Substitutions in a minibinder against a Myceligenerans alpha/beta hydrolase

The target is an alpha/beta hydrolase family protein from Myceligenerans, or possibly one domain of it: MTSLLTVASAVISADGTTIAMDRTGPDDASSVVVVVDGVLAHRPPSTLALARRLATPGDAGPGEPIATVRYDRRGRGASGFTPPYAVAREIDDLTAVLDAAGPAALVGMSTGAFLALRAAVELGERVTAVVVHRPRYDVADGGLHVWRHLVAAVESCVAEDDPGAAVELFLDVVGMPPEYVAGMRRRPSWSDLERHALTIAHDGRLVIEAAGALRGAGTPVAQRVHVVDDDPDALAEAVRAVSRACAR

The starting design is a minibinder of 68 residues: GYKLLRKYSNGSLVISLLYDDDGKYYVKFADDDDDPDDDDEDNIYPLPPEMVEEMKDRVVNALFYRLV

Co-folded model of the target and the binder:
């Protein structure tokens, strides 16, 4: 019961949008990391598990405890939303989070990696490094075309008050069999996916914008980027290594 | 019974990859706080052997999108 080291809070973004967040770890932690969620995710249990692991020095190897800040990206979970969507508004959100947390490394999950990389470019010293959890950089050919189609289709479904169709389309694109989708639809949590359906398009716009930047001669922050495989032990290790180097 | 191999949640919906003693794999859909629905076998679906390697990562990463 009292094993929870997580404290809930919120910040106000530049446009007045409330951004819900939490912090896990000792108040006196020498370093802080911020997690950036991927498509449809809003502070999922896996990132809480990571946060708890990093708060406990023995579990991730030797070193100081690391505090982890997680937040709901705008339009998700307990955060508000102020239209119109733009990636710049999500950068404003991260600015507010980082102003509260102090300079930090970012951990980008899936599509959240693209937001973390964009923030590293735009926010300078507020972002000390980026750890990306096995990002799929297949954004040049078929992947990018798929995202463009998906953005348009999701926006259309939501505009016609059919967010369920938008979610089903996304699940079809990622290869979920129809009978599995039917099973997911029977869960009470299906309404959560519907509530977040428009954010699929927000992530698509994020990916599309990032593809332009990545097609250059690499990112301006390539030396601060650490790519990690799907191994949870490798993720925690990379975060600790980056946070130790940044704990100046 | 079933052994849990992998579990993913977006913050509400839970997707579990399960394995039984006969070497067969299954996918279960549940809710984040859903403990009383353990007897709801209607949300457990077989995963054919030919799809196991592909679906391990897709089931776990369904909401962490993998671009095609």
């Amino acid at each position: 019961m009292t094993s929870l080291l997580t404290v809930a809070s919120a910040v106000i973004s530049a446009d007045g949008t409330t951004i819900a967040m939490d912090r896990t770890g000792p108040d006196d932690a020498s370093s802080v990391v911020v997690v950036v969620d991927g498509v449809l995710a809003h502070r999922p249990p896996s990132t809480l598990a990571l946060a708890r692991r990093l708060a406990t020095p023995g579990d991730a190897g030797p070193g100081e405890p690391i505090a982890t800040v997680r937040y709901d990206r705008r339009g998700r979970g307990a955060s508000g939303f102020t239209p119109p969507y733009a990636v710049a508004r999500e950068i404003d959100d991260l600015t507010a989070v980082l102003d509260a947390a102090g300079p930090a490394a970012l951990v980008g999950m899936s599509t959240g990696a693209f937001l973390a990389l964009r923030a590293a470019v735009e926010l300078g010293e507020r972002v000390t490094a980026v750890v990306v959890h096995r990002p799929r950089y297949d954004v040049a050919d078929g992947g990018l075309h798929v995202w463009r189609h998906l953005v348009a289709a999701v926006e259309s479904c939501v505009a016609e008050d059919d967010p369920g169709a938008a979610v089903e389309l996304f699940l079809d694109v990622v290869g979920m069999p129809p009978e599995y989708v039917a099973g997911m639809r029977r869960r009470p949590s299906w309404s959560d996916l519907e509530r977040h359906a428009l954010t699929i398009a927000h992530d698509g716009r994020l990916v599309i914008e990032a593809a332009g930047a990545l097609r250059g001669a690499g990112t301006p922050v390539a030396q601060r980027v650490h790519v990690v495989d799907d191994d949870p032990d490798a993720l925690a290790e990379a975060v600790r290594a980056v946070s130790r180097a940044c704990a100046r | 019974g079933y052994k849990l191999l992998r579990k993913y949640s977006n913050g509400s919906l839970v997707i579990s990859l399960l394995y039984d003693d006969d070497g067969k794999y299954y996918v279960k859909f549940a809710d984040d706080d859903d403990d009383p629905d353990d007897d709801d076998e209607d949300n457990i679906y077989p995963l054919p052997p030919e799809m196991v390697e592909e679906m391990k990562d897709r089931v776990v990463n369904a909401l962490f999108y993998r671009l095609v």

The site centres on a stretch of target helix and loop from Tyr180 to Asp192. The binder's strands rest on a largely nonpolar patch formed by target Tyr180, Gly183 and Met184, beside the polar Arg187, Ser189 and Asp192. A binder loop also reaches target Leu40 and His42. All structures and effects described here are computed rather than measured, with each effect drawn from an assessment of the predicted interface.

The first design, glycine in place of binder Asp31, is predicted to be strongly deleterious. In the parent sequence, meaning the best design so far, this third-strand aspartate forms a salt bridge with target Arg187, lies against Pro188 and hydrogen bonds to the backbone and side chain of Ser189. The variant cannot be placed reliably on the target, plausibly because the carboxylate anchors this edge of the interface.

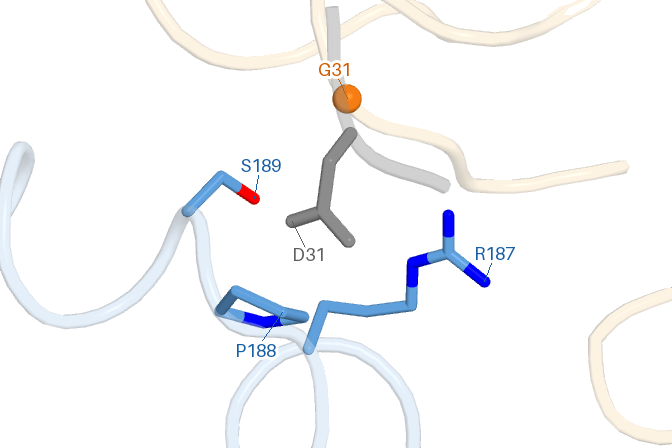
Glycine in place of Asp31 near target Arg187, Pro188 and Ser189, with the old side chain gray, the new residue orange and target residues blue. Each close-up shows one of several predicted models, with close polar atoms joined by dashes; the discussion ignores those that don't recur across predictions.

Isoleucine in place of binder Leu13 is predicted to be neutral. On the second strand, leucine touches target Met184, Arg187 and Ser189. Its isomer exchanges Arg187 for Leu193, apparently an even trade, and leucine stays.

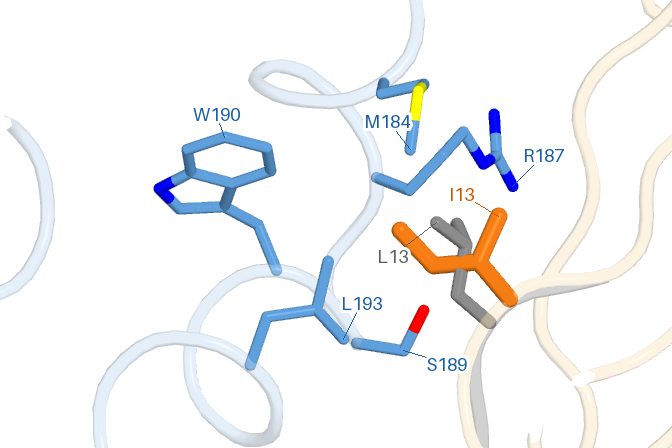
Isoleucine in place of Leu13, with target Met184, Arg187, Ser189 and Leu193.

Glycine in place of binder Asn10 gives a large predicted loss. The loop asparagine hydrogen bonds to target Asp192 and the backbone of Leu40, while its own backbone pairs with that of His42. No dependable binding mode emerges for the variant. Removing the side chain may both cost contacts and loosen the loop.

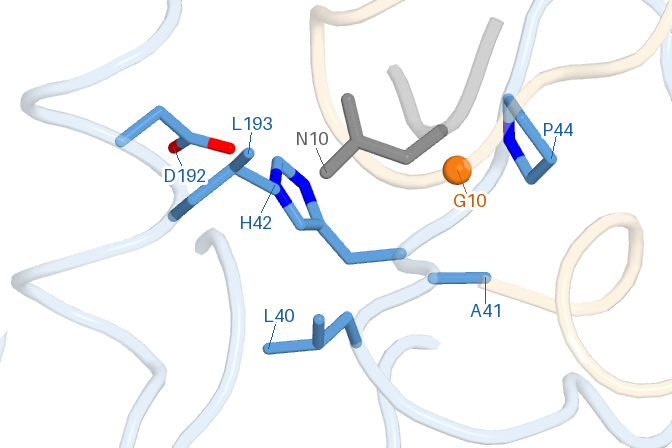
Glycine in place of Asn10, with target Leu40, His42 and Asp192.

With tyrosine in place of Phe29, the binder is predicted to bind more weakly. The phenylalanine extends from the third strand onto target Tyr180, Gly183, Met184 and Arg187. An added hydroxyl may be hard to accommodate there, although the variant's placement is too uncertain to show this.

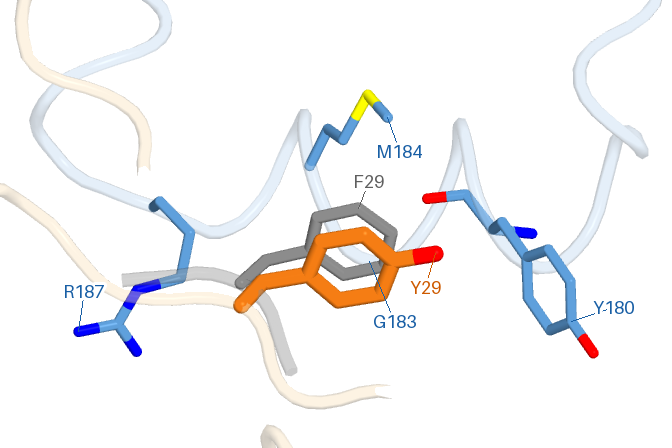
Tyrosine in place of Phe29, with target Tyr180, Gly183, Met184 and Arg187.

Asparagine in place of binder Ser12 is expected to hurt considerably. The serine sits in a loop against target Asp192. The amide may fit poorly in this parent sequence, but without a trustworthy model of the new complex the cause remains open.

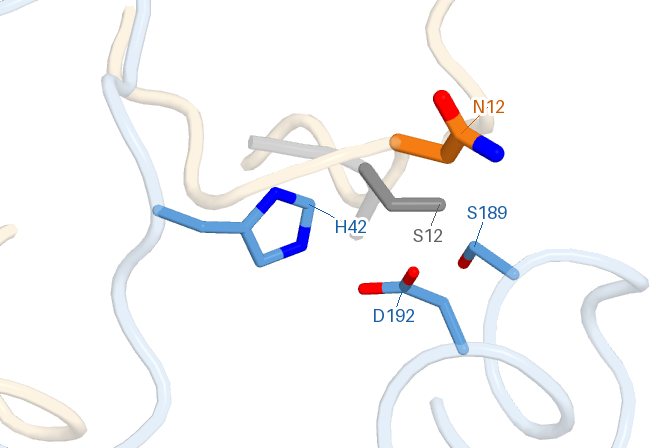
Asparagine in place of Ser12, with target His42, Ser189 and Asp192.

Tyrosine in place of binder Asn10 is predicted to be deleterious. The modelled binder finds no settled position. An aromatic side chain probably cannot reproduce the compact amide's hydrogen bonding around target Leu40 and Asp192. The starting design is still the parent sequence.

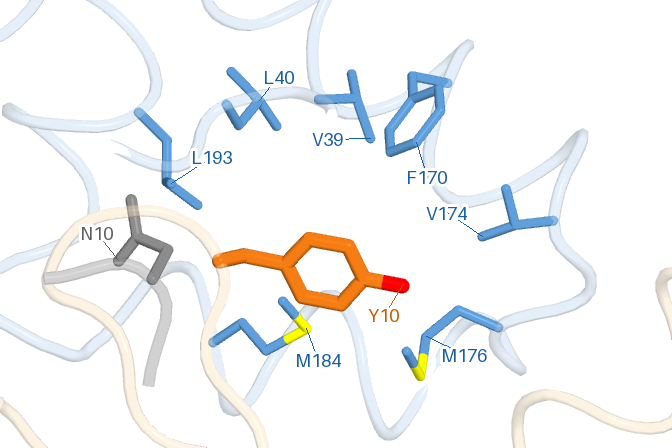
Tyrosine in place of Asn10, with target Val39, Leu40, Phe170 and Met184.

Methionine in place of binder Leu13 brings a predicted gain. It keeps the contacts with target Met184, Arg187 and Ser189 and adds Trp190 and Leu193. A longer, unbranched side chain seems able to reach further without giving up what leucine touches. This design becomes the parent sequence.

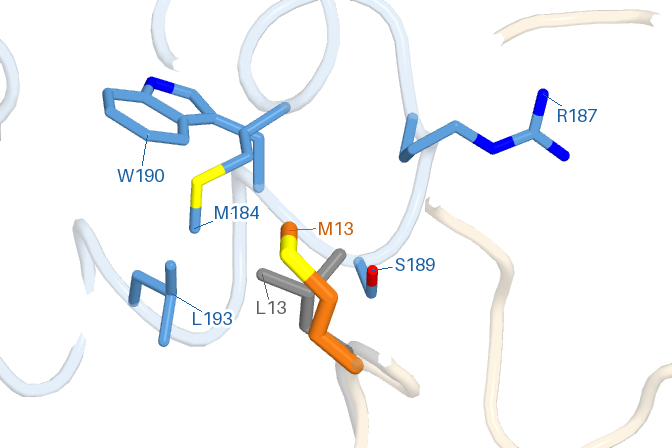
Methionine in place of Leu13, with target Met184, Arg187, Ser189, Trp190 and Leu193.

Isoleucine in place of binder Asn10 is expected to hurt. Hydrogen bonds to the target backbone at Leu40 and His42 give way to simple packing against Leu40, and the binder shifts. Binder Ser12, Leu67 and Val68 gain interactions with target Asp192, Val174 and Thr111, respectively, while binder Ser9, Met13 and Leu47 leave target Pro45, Leu193 and Tyr180. This suggests that Asn10 helps set the binder's position, and it is retained.

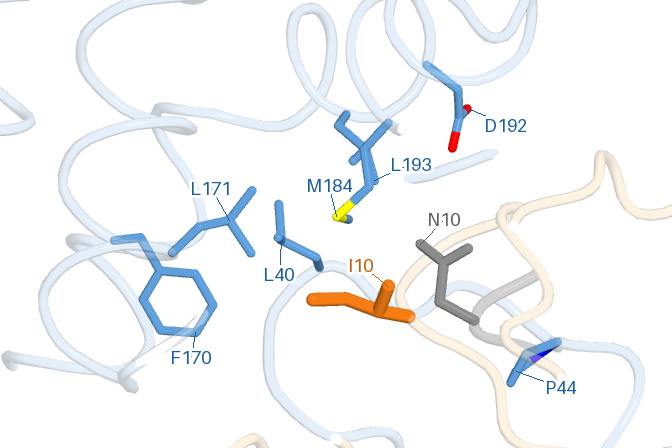
Isoleucine in place of Asn10, with target Leu40, Pro44, Asp192 and Leu193.

The design with isoleucine in place of binder Val27 is predicted to bind more tightly. Both residues meet target Tyr180 from the third strand, and the extra carbon may cover the ring better. Changes in the binder's helix could also contribute: Arg58 now touches target Gly175 and hydrogen bonds to its backbone, and binder Val60 meets target Asp230, which loses its hydrogen bond with binder Asn61. Ile27 is carried forward with Met13.

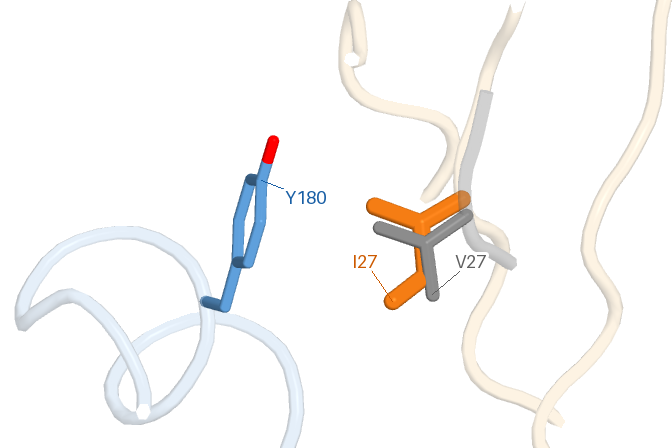
Isoleucine in place of Val27, beside target Tyr180.

Serine in place of binder Asn61 leaves predicted binding essentially unchanged. The helical asparagine contacts target Arg136 and Val174 and hydrogen bonds to the Arg136 backbone, whereas serine only grazes Asp230. Binder Val59 picks up target Gly175 and Met176, and the backbone of binder Ala62 bonds to target Ser110. Meanwhile binder Asp40 loses its salt bridge to target Arg187, and binder Arg58 releases Gly175. These changes appear to cancel, and Asn61 stays.

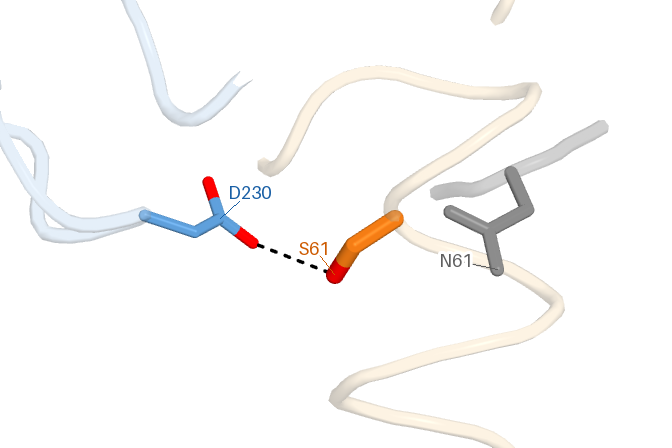
Serine in place of Asn61 near target Asp230, with the old binder superposed on the new pose.

Tryptophan in place of binder Phe29 is predicted to be highly deleterious. No credible complex is obtained. Together with the tyrosine result, this suggests that the space bounded by target Tyr180, Gly183, Met184 and Arg187 suits a plain phenyl ring better than a larger, more polar one.

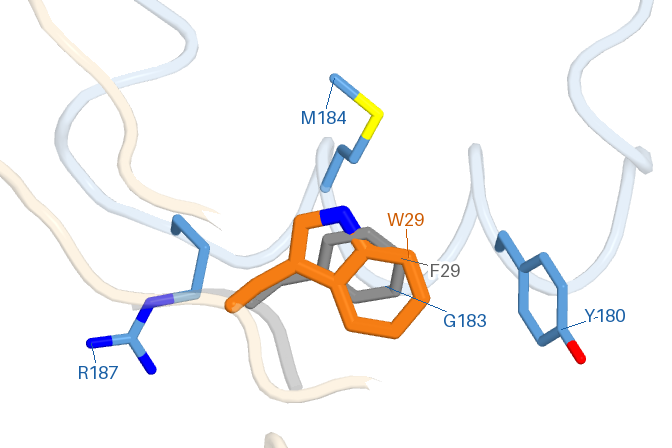
Tryptophan in place of Phe29, with target Tyr180, Gly183, Met184 and Arg187.

Histidine in place of binder Ser12 produces a large predicted loss. In the current parent sequence, serine both touches and hydrogen bonds to target Asp192. The ring may disturb that arrangement in this context, but the variant's position is too doubtful to tell.

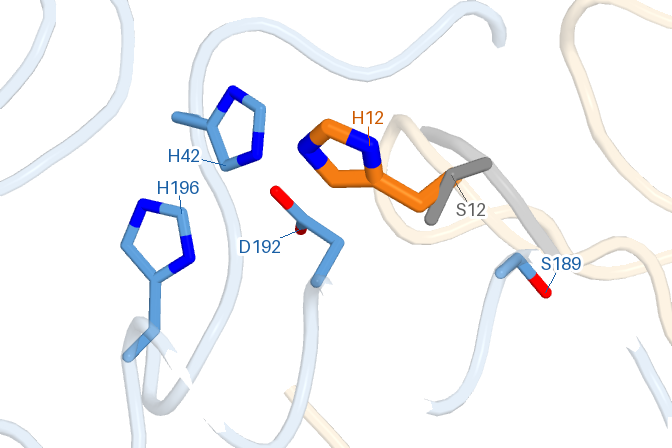
Histidine in place of Ser12, with target His42, Ser189, Asp192 and His196.

Glycine in place of binder Leu63 is expected to help greatly. The leucine, in the loop after the helix, rests on target Val39 and Phe170, while glycine only brushes Val39 and Ala41. These contacts do not explain the gain. Glycine may relieve crowding or permit a backbone shape that seats neighbouring residues better. Gly63 joins the parent sequence.

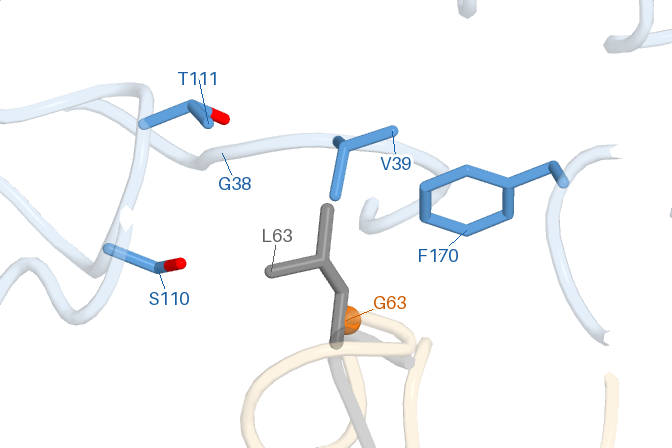
Glycine in place of Leu63, with target Gly38, Val39, Ser110 and Phe170.

Tyrosine in place of binder Ser9 has little predicted effect and is not kept. Either residue lies against target Pro45 from the first strand, and the larger ring finds no further partner.

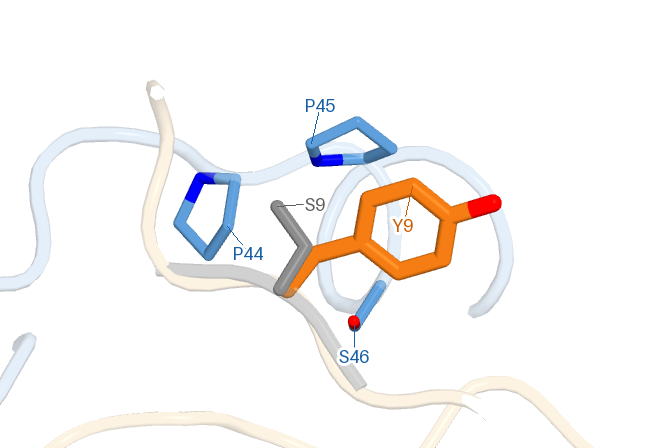
Tyrosine in place of Ser9, with target Pro44, Pro45 and Ser46.

Glutamine in place of binder Met13 is predicted to be neutral. It still touches target Arg187 and Leu193, loses Trp190, and hydrogen bonds to Ser189 and the Met184 backbone. Binder Ser9, Ser12 and Asp32 gain contacts with target Ser46, Leu193 and Pro45, respectively, while binder Phe29 parts from target Arg187. Glutamine has a reach similar to methionine's, and its polar bonds may offset the lost packing. Met13 remains.

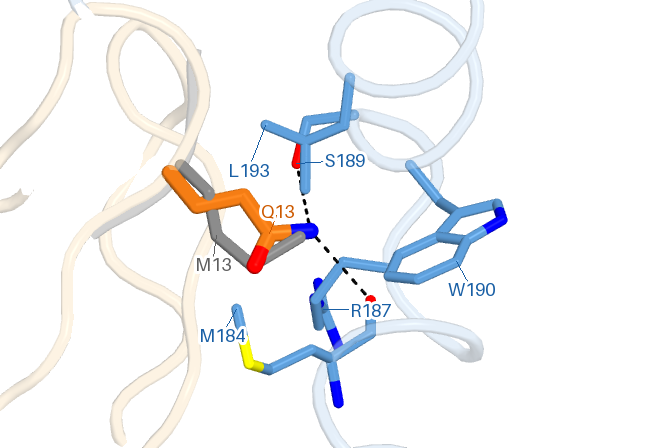
Glutamine in place of Met13, with target Met184, Arg187, Ser189, Trp190 and Leu193.

Histidine in place of binder Ser12, now alongside Gly63, is expected to neither help nor hurt. It gives up serine's hydrogen bond to target Asp192, bonds instead to His42 and the Leu40 backbone, and nestles against His42, Asp192 and Leu193. Binder Met13 loses contact with target Leu193, and the substitution is not adopted. Only Gly63 separates this design from the earlier histidine design, so the tolerance appears to depend on that change.

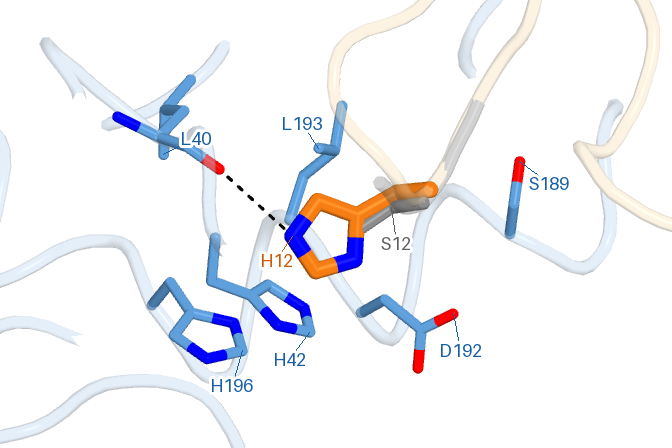
Histidine in place of Ser12, with target Leu40, His42, Asp192 and Leu193.

The best design carries Met13, Ile27 and Gly63 and is predicted to bind far more tightly than the start, with a confidently modelled interface: GYKLLRKYSNGSMVISLLYDDDGKYYIKFADDDDDPDDDDEDNIYPLPPEMVEEMKDRVVNAGFYRLV

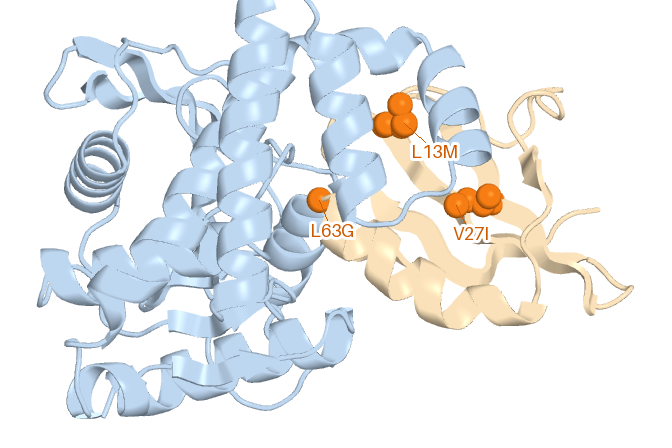
The final complex, with the target pale blue, the binder pale orange and the substitutions Met13, Ile27 and Gly63 as orange spheres.

Against this target, the predictions favor a binder whose strands present closely fitted nonpolar side chains. Isoleucine at position 27 lies on target Tyr180, and phenylalanine at 29 spans Tyr180, Gly183, Met184 and Arg187. Binder position 13 does best with a long, unbranched residue reaching toward target Leu193, with glutamine about matching methionine. On either side, they favor polar anchors: aspartate at binder position 31 for target Arg187 and Ser189, and asparagine at binder position 10, whose backbone pairs with target His42 in the final model.

They also strongly favor glycine over leucine at binder position 63, and they tolerate tyrosine at 9 and serine at 61. They disfavor glycine at 31, tyrosine or tryptophan at 29, and glycine, tyrosine or isoleucine at 10. Serine, facing target Asp192, is the safest choice at binder position 12, where asparagine is a large predicted loss in the starting design and histidine is tolerated only once Gly63 is present.